# Substitutions in a nanobody designed against ribosomal protein L18

The site on 50S ribosomal protein L18 from Auxenochlorella protothecoides posed a mixed chemical problem: a binder had to cover aromatic side chains exposed on β-strands while accommodating the polar and charged loops beside them. Structures and binding changes alike came from a prediction model's assessment of each interface, not from measurement.

Target sequence: MAGLQKVRPYQLQLFFSNKYAYAQIWKVSGDKHTVAAAASTIEKGLQEGLESTSDKGACARVAQTLAERAQAAGIDTVSWQRKPRQRFHGKVAALVTGLKEAGIKMM

Starting nanobody: QVQLVESGGGLVQAGGSLRLSCAASGFTDGIIMAHWYRQAPGKEREWVAAIFVDDHDEHYADSVKGRFTISRDNAKNTVYLQMNSLKPEDTAVYYCNVYVLGDDYPLELYWGQGTQVTVSS

Folding the sequences together gives this model.
């Protein structure tokens, strides 16, 4: 049985503009919030070969890159609490599933 | 080194207005994406608004939509939050954060120190 952990220092944050997808992993310690890893299709290096910087394919690219950066920073587990405004379908699902497939554990 | 300075907070009566500023310095490129967050005593930091590099792409939390406007001045590397029709529940420390394109890596995120907004009844 999977239970909730008392401490969840790494939080996934997702943002979507009209043109780009953004994902961040925040390290939260008390009142301190820092960014431990981030990826976005606004980065020129992530745009190569994409048909769009804002579709499901773009979200998959962000997920792959974020997973690589997170792993390089020693992060293997993040918490993601779905906000009332973020439904689990489309772009959100592509990004979260991509992180899971790349080896990031979701709590 | 990038530094963010929030200003413009203060005490205001309900129904009043404030304009917050987030001035960014110490980088060679402009702001890519910026957010305002707020944190009331004893509560978690909550998202308020975002502005993106895309043409006029602004997003707002439901609780502030229609009352708050986020904007930026690229020439000054400054992001603003115009807060109108303020309510006591808007009382919080307001933080900005920004995405900036880093020299060696694609994106770097920075947080400011916060500015207090207090709305009296």
């Amino acid at each position: 049985m999977a239970g909730l952990q008392k401490v969840r220092p790494y939080q996934l944050q997702l943002f979507f503009s009209n043109k780009y997808a953004y994902a961040q992993i925040w390290k939260v310690s008390g009142d301190k919030h820092t960014v431990a890893a981030a990826a976005s299709t606004i980065e020129k290096g992530l745009q190569e070969g994409l048909e769009s910087t804002s579709d499901k394919g773009a979200c998959a690219r962000v997920a792959q890159t974020l997973a690589e950066r997170a792993q390089a920073a020693g992060i293997d587990t993040v918490s993601w609490q779905r906000k009332p405004r973020q439904r689990f379908h489309g772009k959100v699902a592509a990004l979260v599933t991509g992180l899971k497939e790349a080896g990031i554990k979701m709590m | 080194q990038v530094q963010l300075v929030e200003s413009g907070g203060g005490l205001v009566q309900a129904g009043g207005s404030l304009r917050l500023s987030c001035a960014a310095s110490g980088f060679t490129d402009g702001i890519i994406m910026a957010h305002w967050y707020r944190q009331a005593p004893g509560k978690e930091r909550e998202w308020v608004a975002a502005i993106f590099v895309d043409d006029h792409d602004e997003h707002y939390a439901d609780s502030v939509k229609g009352r708050f406007t986020i904007s930026r001045d690229n020439a000054k590397n400054t992001v603003y939050l115009q807060m109108n029709s303020l309510k006591p529940e808007d009382t919080a420390v307001y933080y900005c954060n920004v995405y900036v394109l880093g020299d060696d890596y694609p994106l770097e995120l920075y947080w400011g120190q916060g500015t207090q907004v207090t709305v009296s009844s």

Numbering is sequential along each chain. The starting design served as the first lead.

## F52L and Y99L

F52L with Y99L was expected to reduce affinity. In the binder, CDR2 residue F52 had rested against target F15, F16, S17 and Y22, and CDR3 residue Y99 against target Y22 and Q24. No reliable pose emerged, possibly because leucines could not replace the rings' broad surfaces.

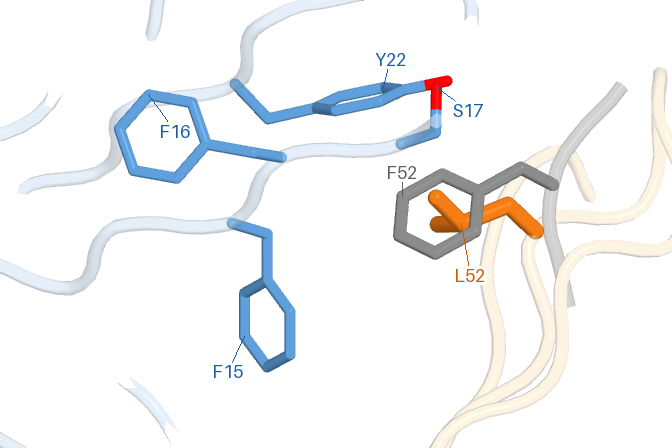
Binder F52L is shown near target F15, F16, S17 and Y22, with the old side chain gray, the new one orange and target residues blue. Only one of the repeated predictions is pictured each time, with dashes for its possible hydrogen bonds; the discussion ignores those that don't recur across predictions.

## I32L and H59L

The pair I32L and H59L was predicted to hurt binding. Binder I32 in CDR1 had packed against target I42, whereas H59 in CDR2 had only grazed target F16. The variant could not be placed confidently, and these sparse contacts did not explain why.

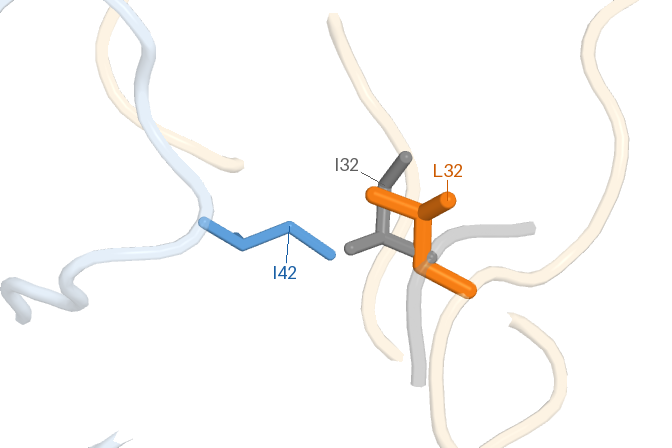
Binder I32L is shown beside target I42.

## F52Q and Y99I

Lower affinity was expected from F52Q with Y99I. Both binder rings adjoining target Y22 were removed, and the pose became uncertain. Polar glutamine may have suited the aromatic patch poorly, while isoleucine lacked tyrosine's reach.

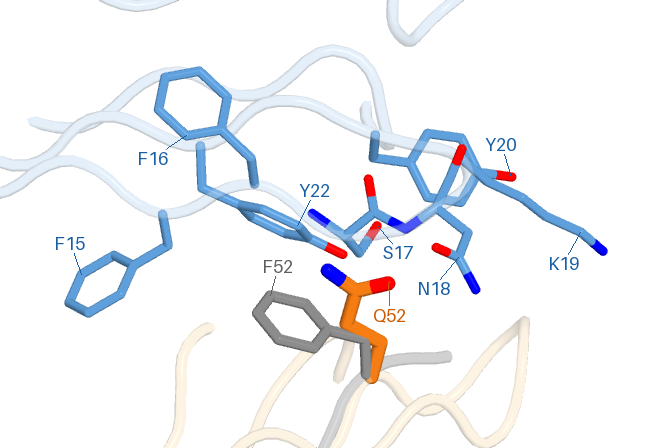
Binder F52Q is overlaid on the earlier pose near target F15, F16, S17 and Y22.

## D57T and P106R

D57T with P106R left predicted affinity about unchanged and was not retained. In CDR2, threonine lost the aspartate's packing on target S17 and hydrogen bond to the N18 backbone. In CDR3, arginine lost proline's contact with target E43 but still touched the like-charged R69. Binder W111 also lost its bond to target H33, although new hydrogen bonds from binder R45 and D55 to target H33 and N18, respectively, may have compensated.

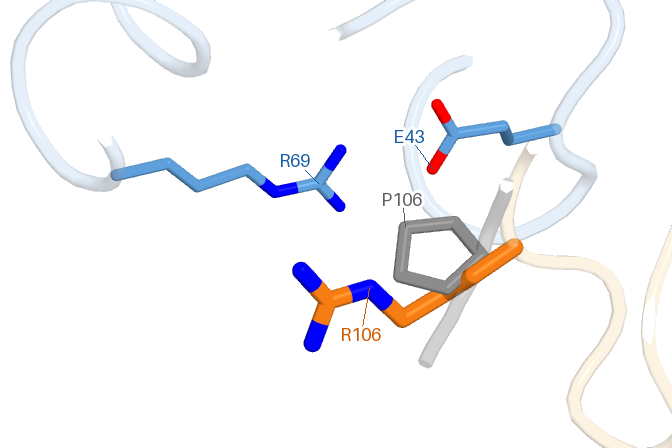
Binder P106R is shown with target E43 and R69.

## F52N and L107R

Combining F52N with L107R was expected to hurt. Binder F52 had covered the aromatic patch, and L107 in CDR3 had lain against target S40, I42 and E43. Making both hydrophobic residues polar may explain why no dependable pose was found.

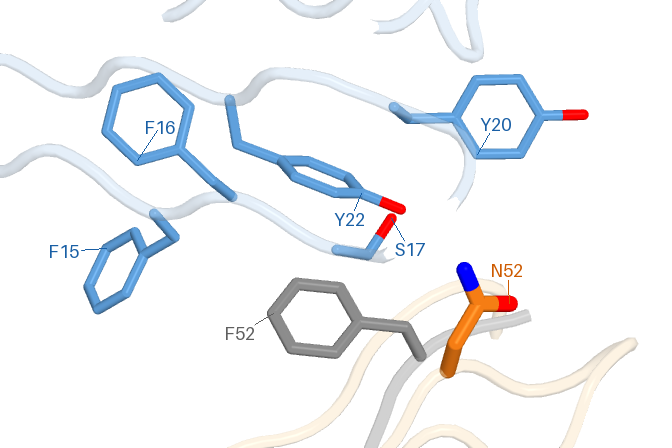
Binder F52N is overlaid on the earlier pose near target F15, F16, S17 and Y22.

## I32H and Y105R

I32H with Y105R was expected to enhance affinity, and this variant became the current lead. Histidine preserved the contact with target I42. Binder position 105 in CDR3, previously without a steady partner, now put a positive charge near target R69, which did not explain a gain. The benefit may have been indirect: binder D55 gained packing on target K19 and binder Y99 on target S40, although binder D57 left target S17.

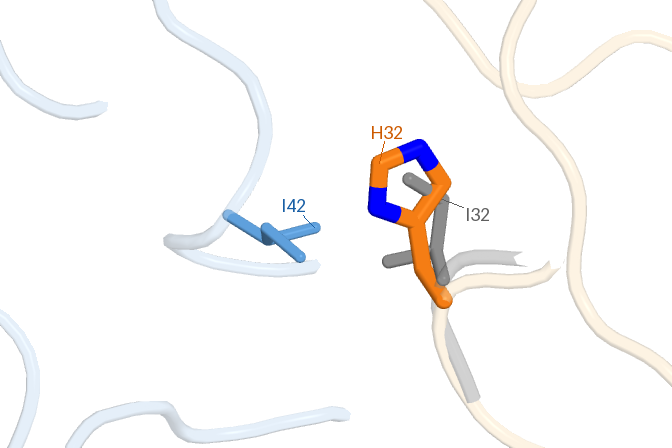
Binder I32H is shown beside target I42.

## D55Y and R105D

A large reduction in affinity was expected from D55Y with R105D. Binder D55 in CDR2 had hydrogen-bonded to target S17 and the backbone of N18 and K19, a network that bulky tyrosine probably could not reproduce. Although the other substitution removed a like charge near target R69, the pose was unresolved.

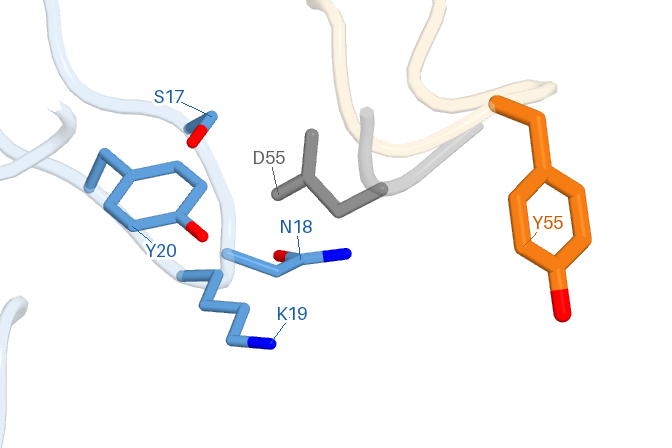
Binder D55Y is overlaid on the earlier pose near target S17, N18, K19 and Y20.

## D57V and L109E

D57V with L109E was predicted to hurt greatly. Binder D57 had hydrogen-bonded to target N18, and L109 in CDR3 had contacted target Q24 and V35. Lost bonds or a charge beside nonpolar V35 could have been responsible, but no reliable pose was available.

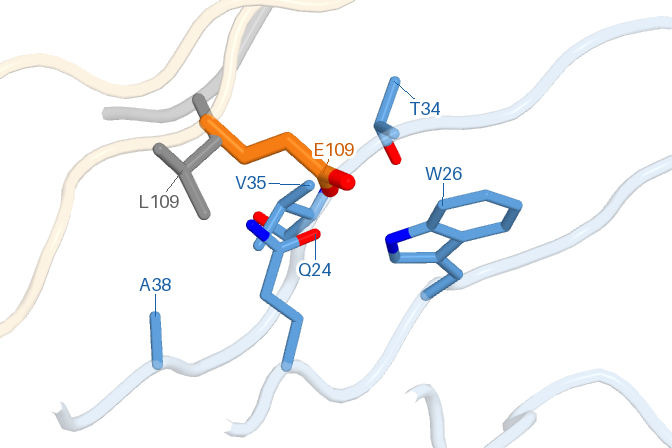
Binder L109E is overlaid on the earlier pose near target Q24, W26 and V35.

## D104S and P106E

The CDR3 substitutions D104S and P106E were expected to reduce affinity. Binder D104 had only brushed target E43, while P106 had sat against target A38 and E43. The pose became uncertain; glutamate may have repelled E43 or loosened a loop that proline had stiffened.

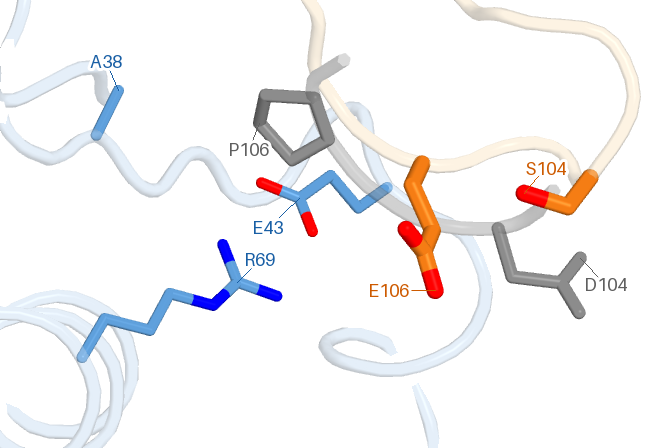
Binder P106E and D104S are shown with target A38, E43 and R69.

## H32M and D57Y

Predicted affinity fell with H32M and D57Y. Methionine still contacted target I42, but tyrosine gave up the hydrogen bonds to target N18. Binder D55 also lost its bond to target S17 and its hold on K19, which probably outweighed a new bond from binder D54 to S17.

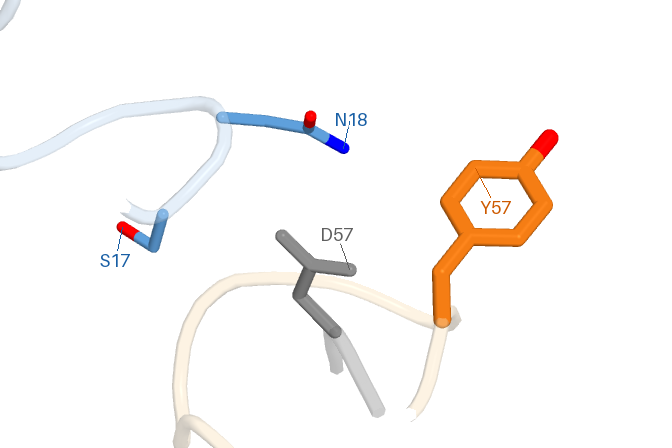
Binder D57Y is shown with target S17 and N18.

## Y99F and P106T

Y99F together with P106T was expected to hurt. Binder Y99 had packed on target Y22 and S40 and hydrogen-bonded to E43; phenylalanine, lacking the hydroxyl, contacted Q24 instead. Threonine only skimmed target E43 and R69, losing proline's packing. A new contact between binder L107 and target Y22 apparently did not compensate.

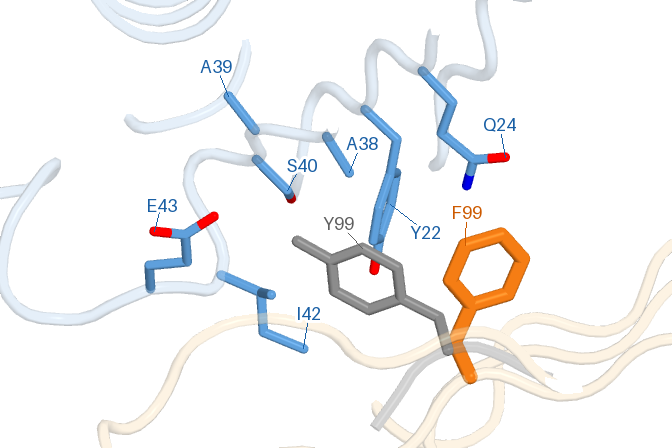
Binder Y99F is shown near target Y22, Q24, S40 and E43.

## D54F and R105W

Weaker binding was expected for D54F with R105W. Binder D54 in CDR2 had touched target I42, and R105 had lain near target R69. Although aromatic rings could in principle suit both neighbors, no dependable pose emerged, and the contacts left the result unexplained.

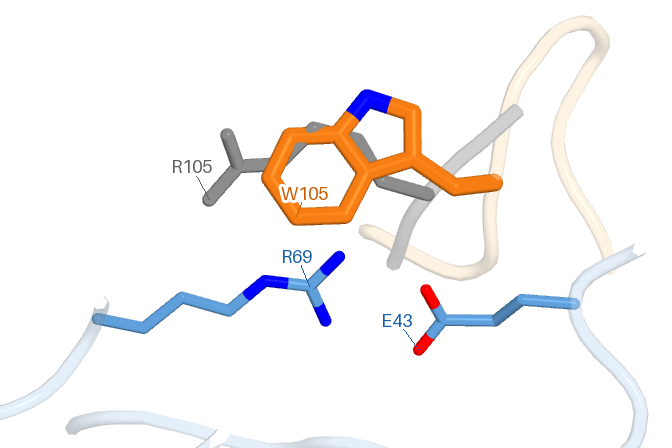
Binder R105W is shown with target E43 and R69.

## R105Q and P106F

R105Q with P106F was expected to reduce affinity. Glutamine removed the like charge near target R69, while phenylalanine replaced the compact proline against target A38 and E43. The variant could not be placed reliably, perhaps because the shape of CDR3 changed.

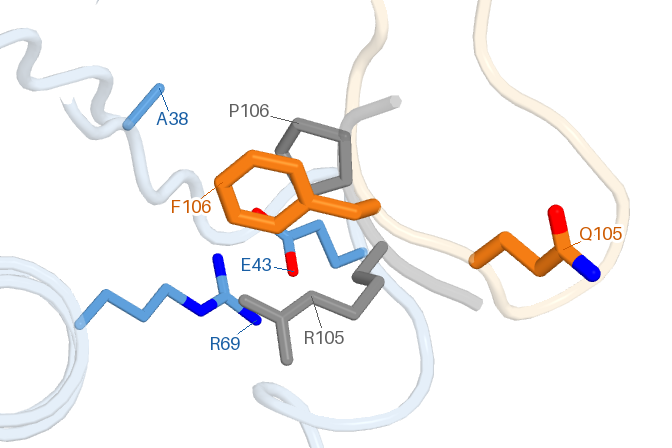
Binder P106F and R105Q are shown with target A38, E43 and R69.

## G30R and D57V

G30R with D57V was expected to enhance affinity greatly, and both were carried into the current lead. Binder position 30 in CDR1 had no steady target contact before or after, and valine lost the bonds to target N18 without finding another partner.

The gains appeared in CDR3, where binder N97 and the V98 backbone hydrogen-bonded to target Q24, and binder Y99 to the target A39 backbone. Framework R45 lost its bond to target D31 and its packing on H33. The pair may have helped indirectly by seating CDR3 better, but neither substitution could be credited alone. The earlier loss with D57V and L109E evidently did not mean that valine was always harmful here.

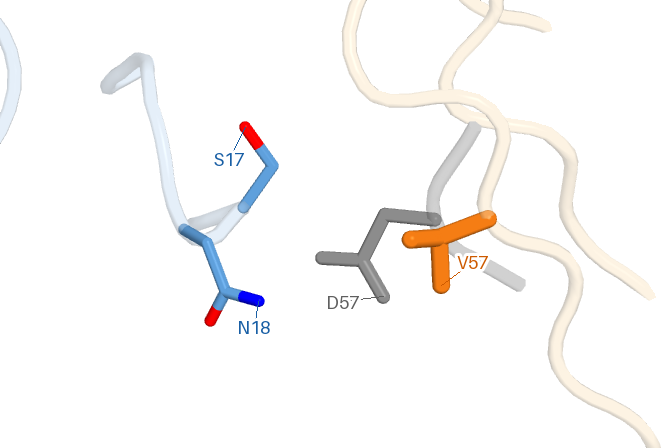
Binder D57V is shown with target S17 and N18.

## D54N and D55S

D54N with D55S was expected to hurt severely. Binder D54 had packed on target Y20 and I42 and bonded through its backbone to K19, while D55 had bonded to target S17, N18 and K19. The pose was unresolved, suggesting that neutral polar groups could not replace one or both carboxylates beside this lysine-bearing loop.

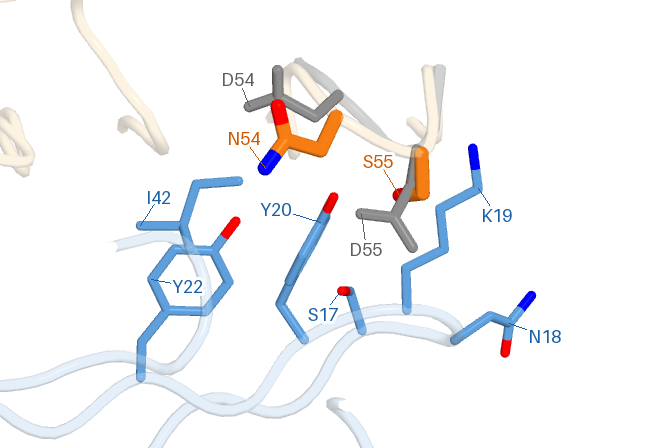
Binder D55S and D54N are overlaid on the earlier pose near target S17, N18, K19, Y20 and I42.

## D54T and P106S

Predicted affinity dropped sharply with D54T and P106S. The original binder residues had contacted target K19, Y20 and I42 from CDR2, and A38, E43 and R69 from CDR3. No reliable pose remained; branched threonine or flexible serine may have altered these loops.

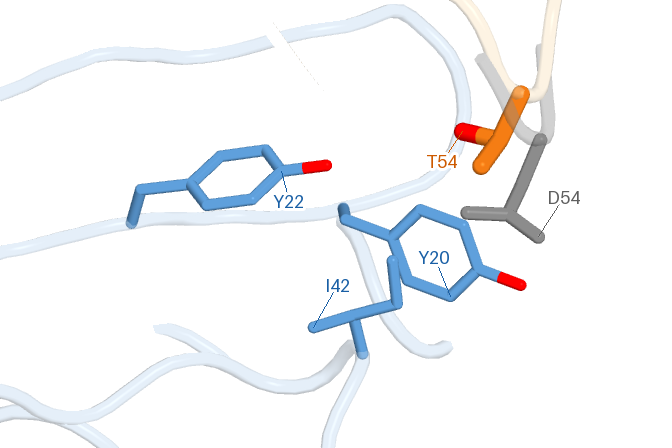
Binder D54T is shown with target Y20, Y22 and I42.

## D55Y and N97H

D55Y with N97H was expected to reduce affinity greatly. Larger rings replaced the binder's small hydrogen-bonding partners for the target S17–K19 loop and Q24, leaving the pose uncertain. This echoed the earlier D55Y variant, though neither isolated that substitution.

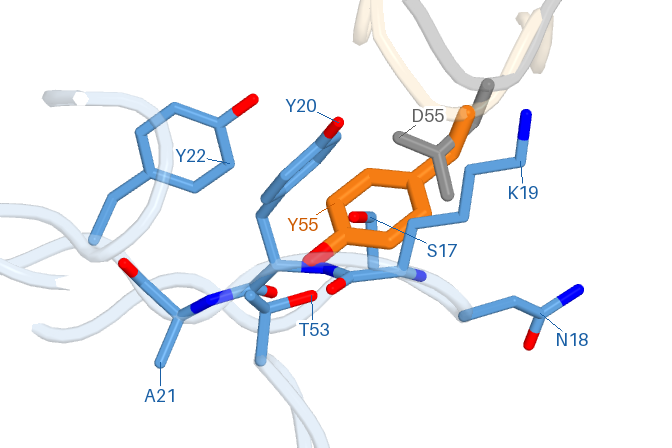
Binder D55Y is overlaid on the earlier pose near target S17, N18, K19 and Y20.

## H35F and D104E

A large loss of affinity was predicted for H35F with D104E. Binder H35 in CDR1 had rested on target F15, and D104 had by now packed on target E43 and K44 and bonded to the K44 and G45 backbone. No trustworthy pose emerged, perhaps because a larger ring or a longer acid upset this spacing.

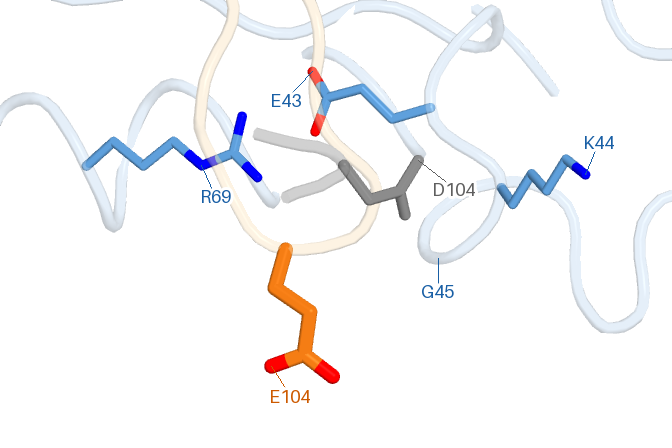
Binder D104E is overlaid on the earlier pose near target E43, K44, G45 and R69.

## N97L and V98L

N97L with V98L was expected to hurt greatly. Both hydrogen bonds to target Q24 disappeared: binder L97 met target W26 instead, and L98 had no steady partner. The pose shifted, adding framework contacts with target D31 and H33, while binder M33 lost target F15 and binder F52 lost F15 and F16. The new contacts apparently could not replace the old ones.

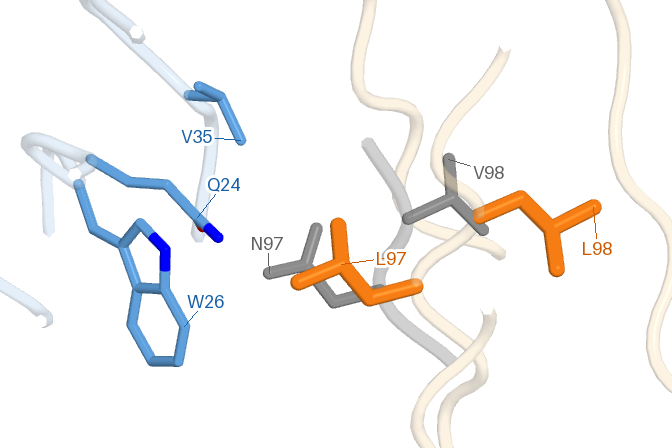
Binder N97L and V98L are shown with target Q24, W26 and V35.

## The resulting design and the target's preferences

The best design carried G30R, I32H, D57V and Y105R. Its interface was modelled with confidence, and it was expected to bind far better than the starting nanobody.

Final sequence: QVQLVESGGGLVQAGGSLRLSCAASGFTDRIHMAHWYRQAPGKEREWVAAIFVDDHVEHYADSVKGRFTISRDNAKNTVYLQMNSLKPEDTAVYYCNVYVLGDDRPLELYWGQGTQVTVSS

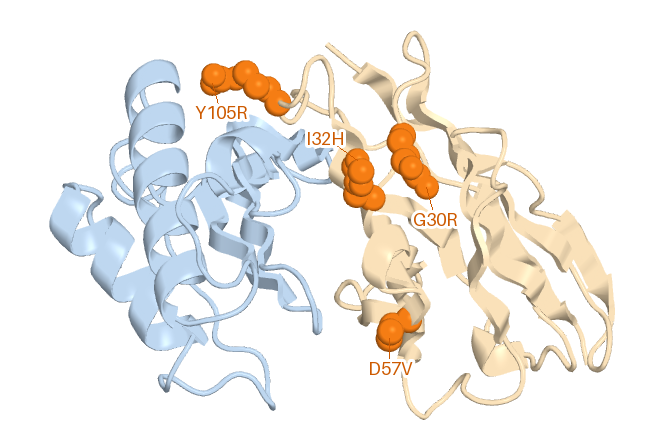
The final complex is shown with the target pale blue, the binder pale orange and the substituted side chains as orange spheres.

The predictions favored aromatic cover for the target's strands: binder F52, flanked by M33 and H35, on the target F15 and Y22 patch, and framework Y37 and W111 on target W26. Tyrosine suited binder position 99, combining broad packing with hydrogen bonds to target A39, S40 and E43. Compact P106 and nonpolar L109 added binder contacts with target A38 and V35, respectively.

At polar sites, the predictions favored short hydrogen-bonding side chains: binder D54 and D55 at the target S17–Y20 loop, N97 at target Q24, and D104 at the target K44–G45 backbone. They disfavored variants that removed the rings at binder 52 or 99, resized or neutralized these polar residues, or put a charge at 109. Because substitutions came in pairs, these preferences remained inferences. The predicted gains came from variants that changed peripheral positions and left these central residues intact.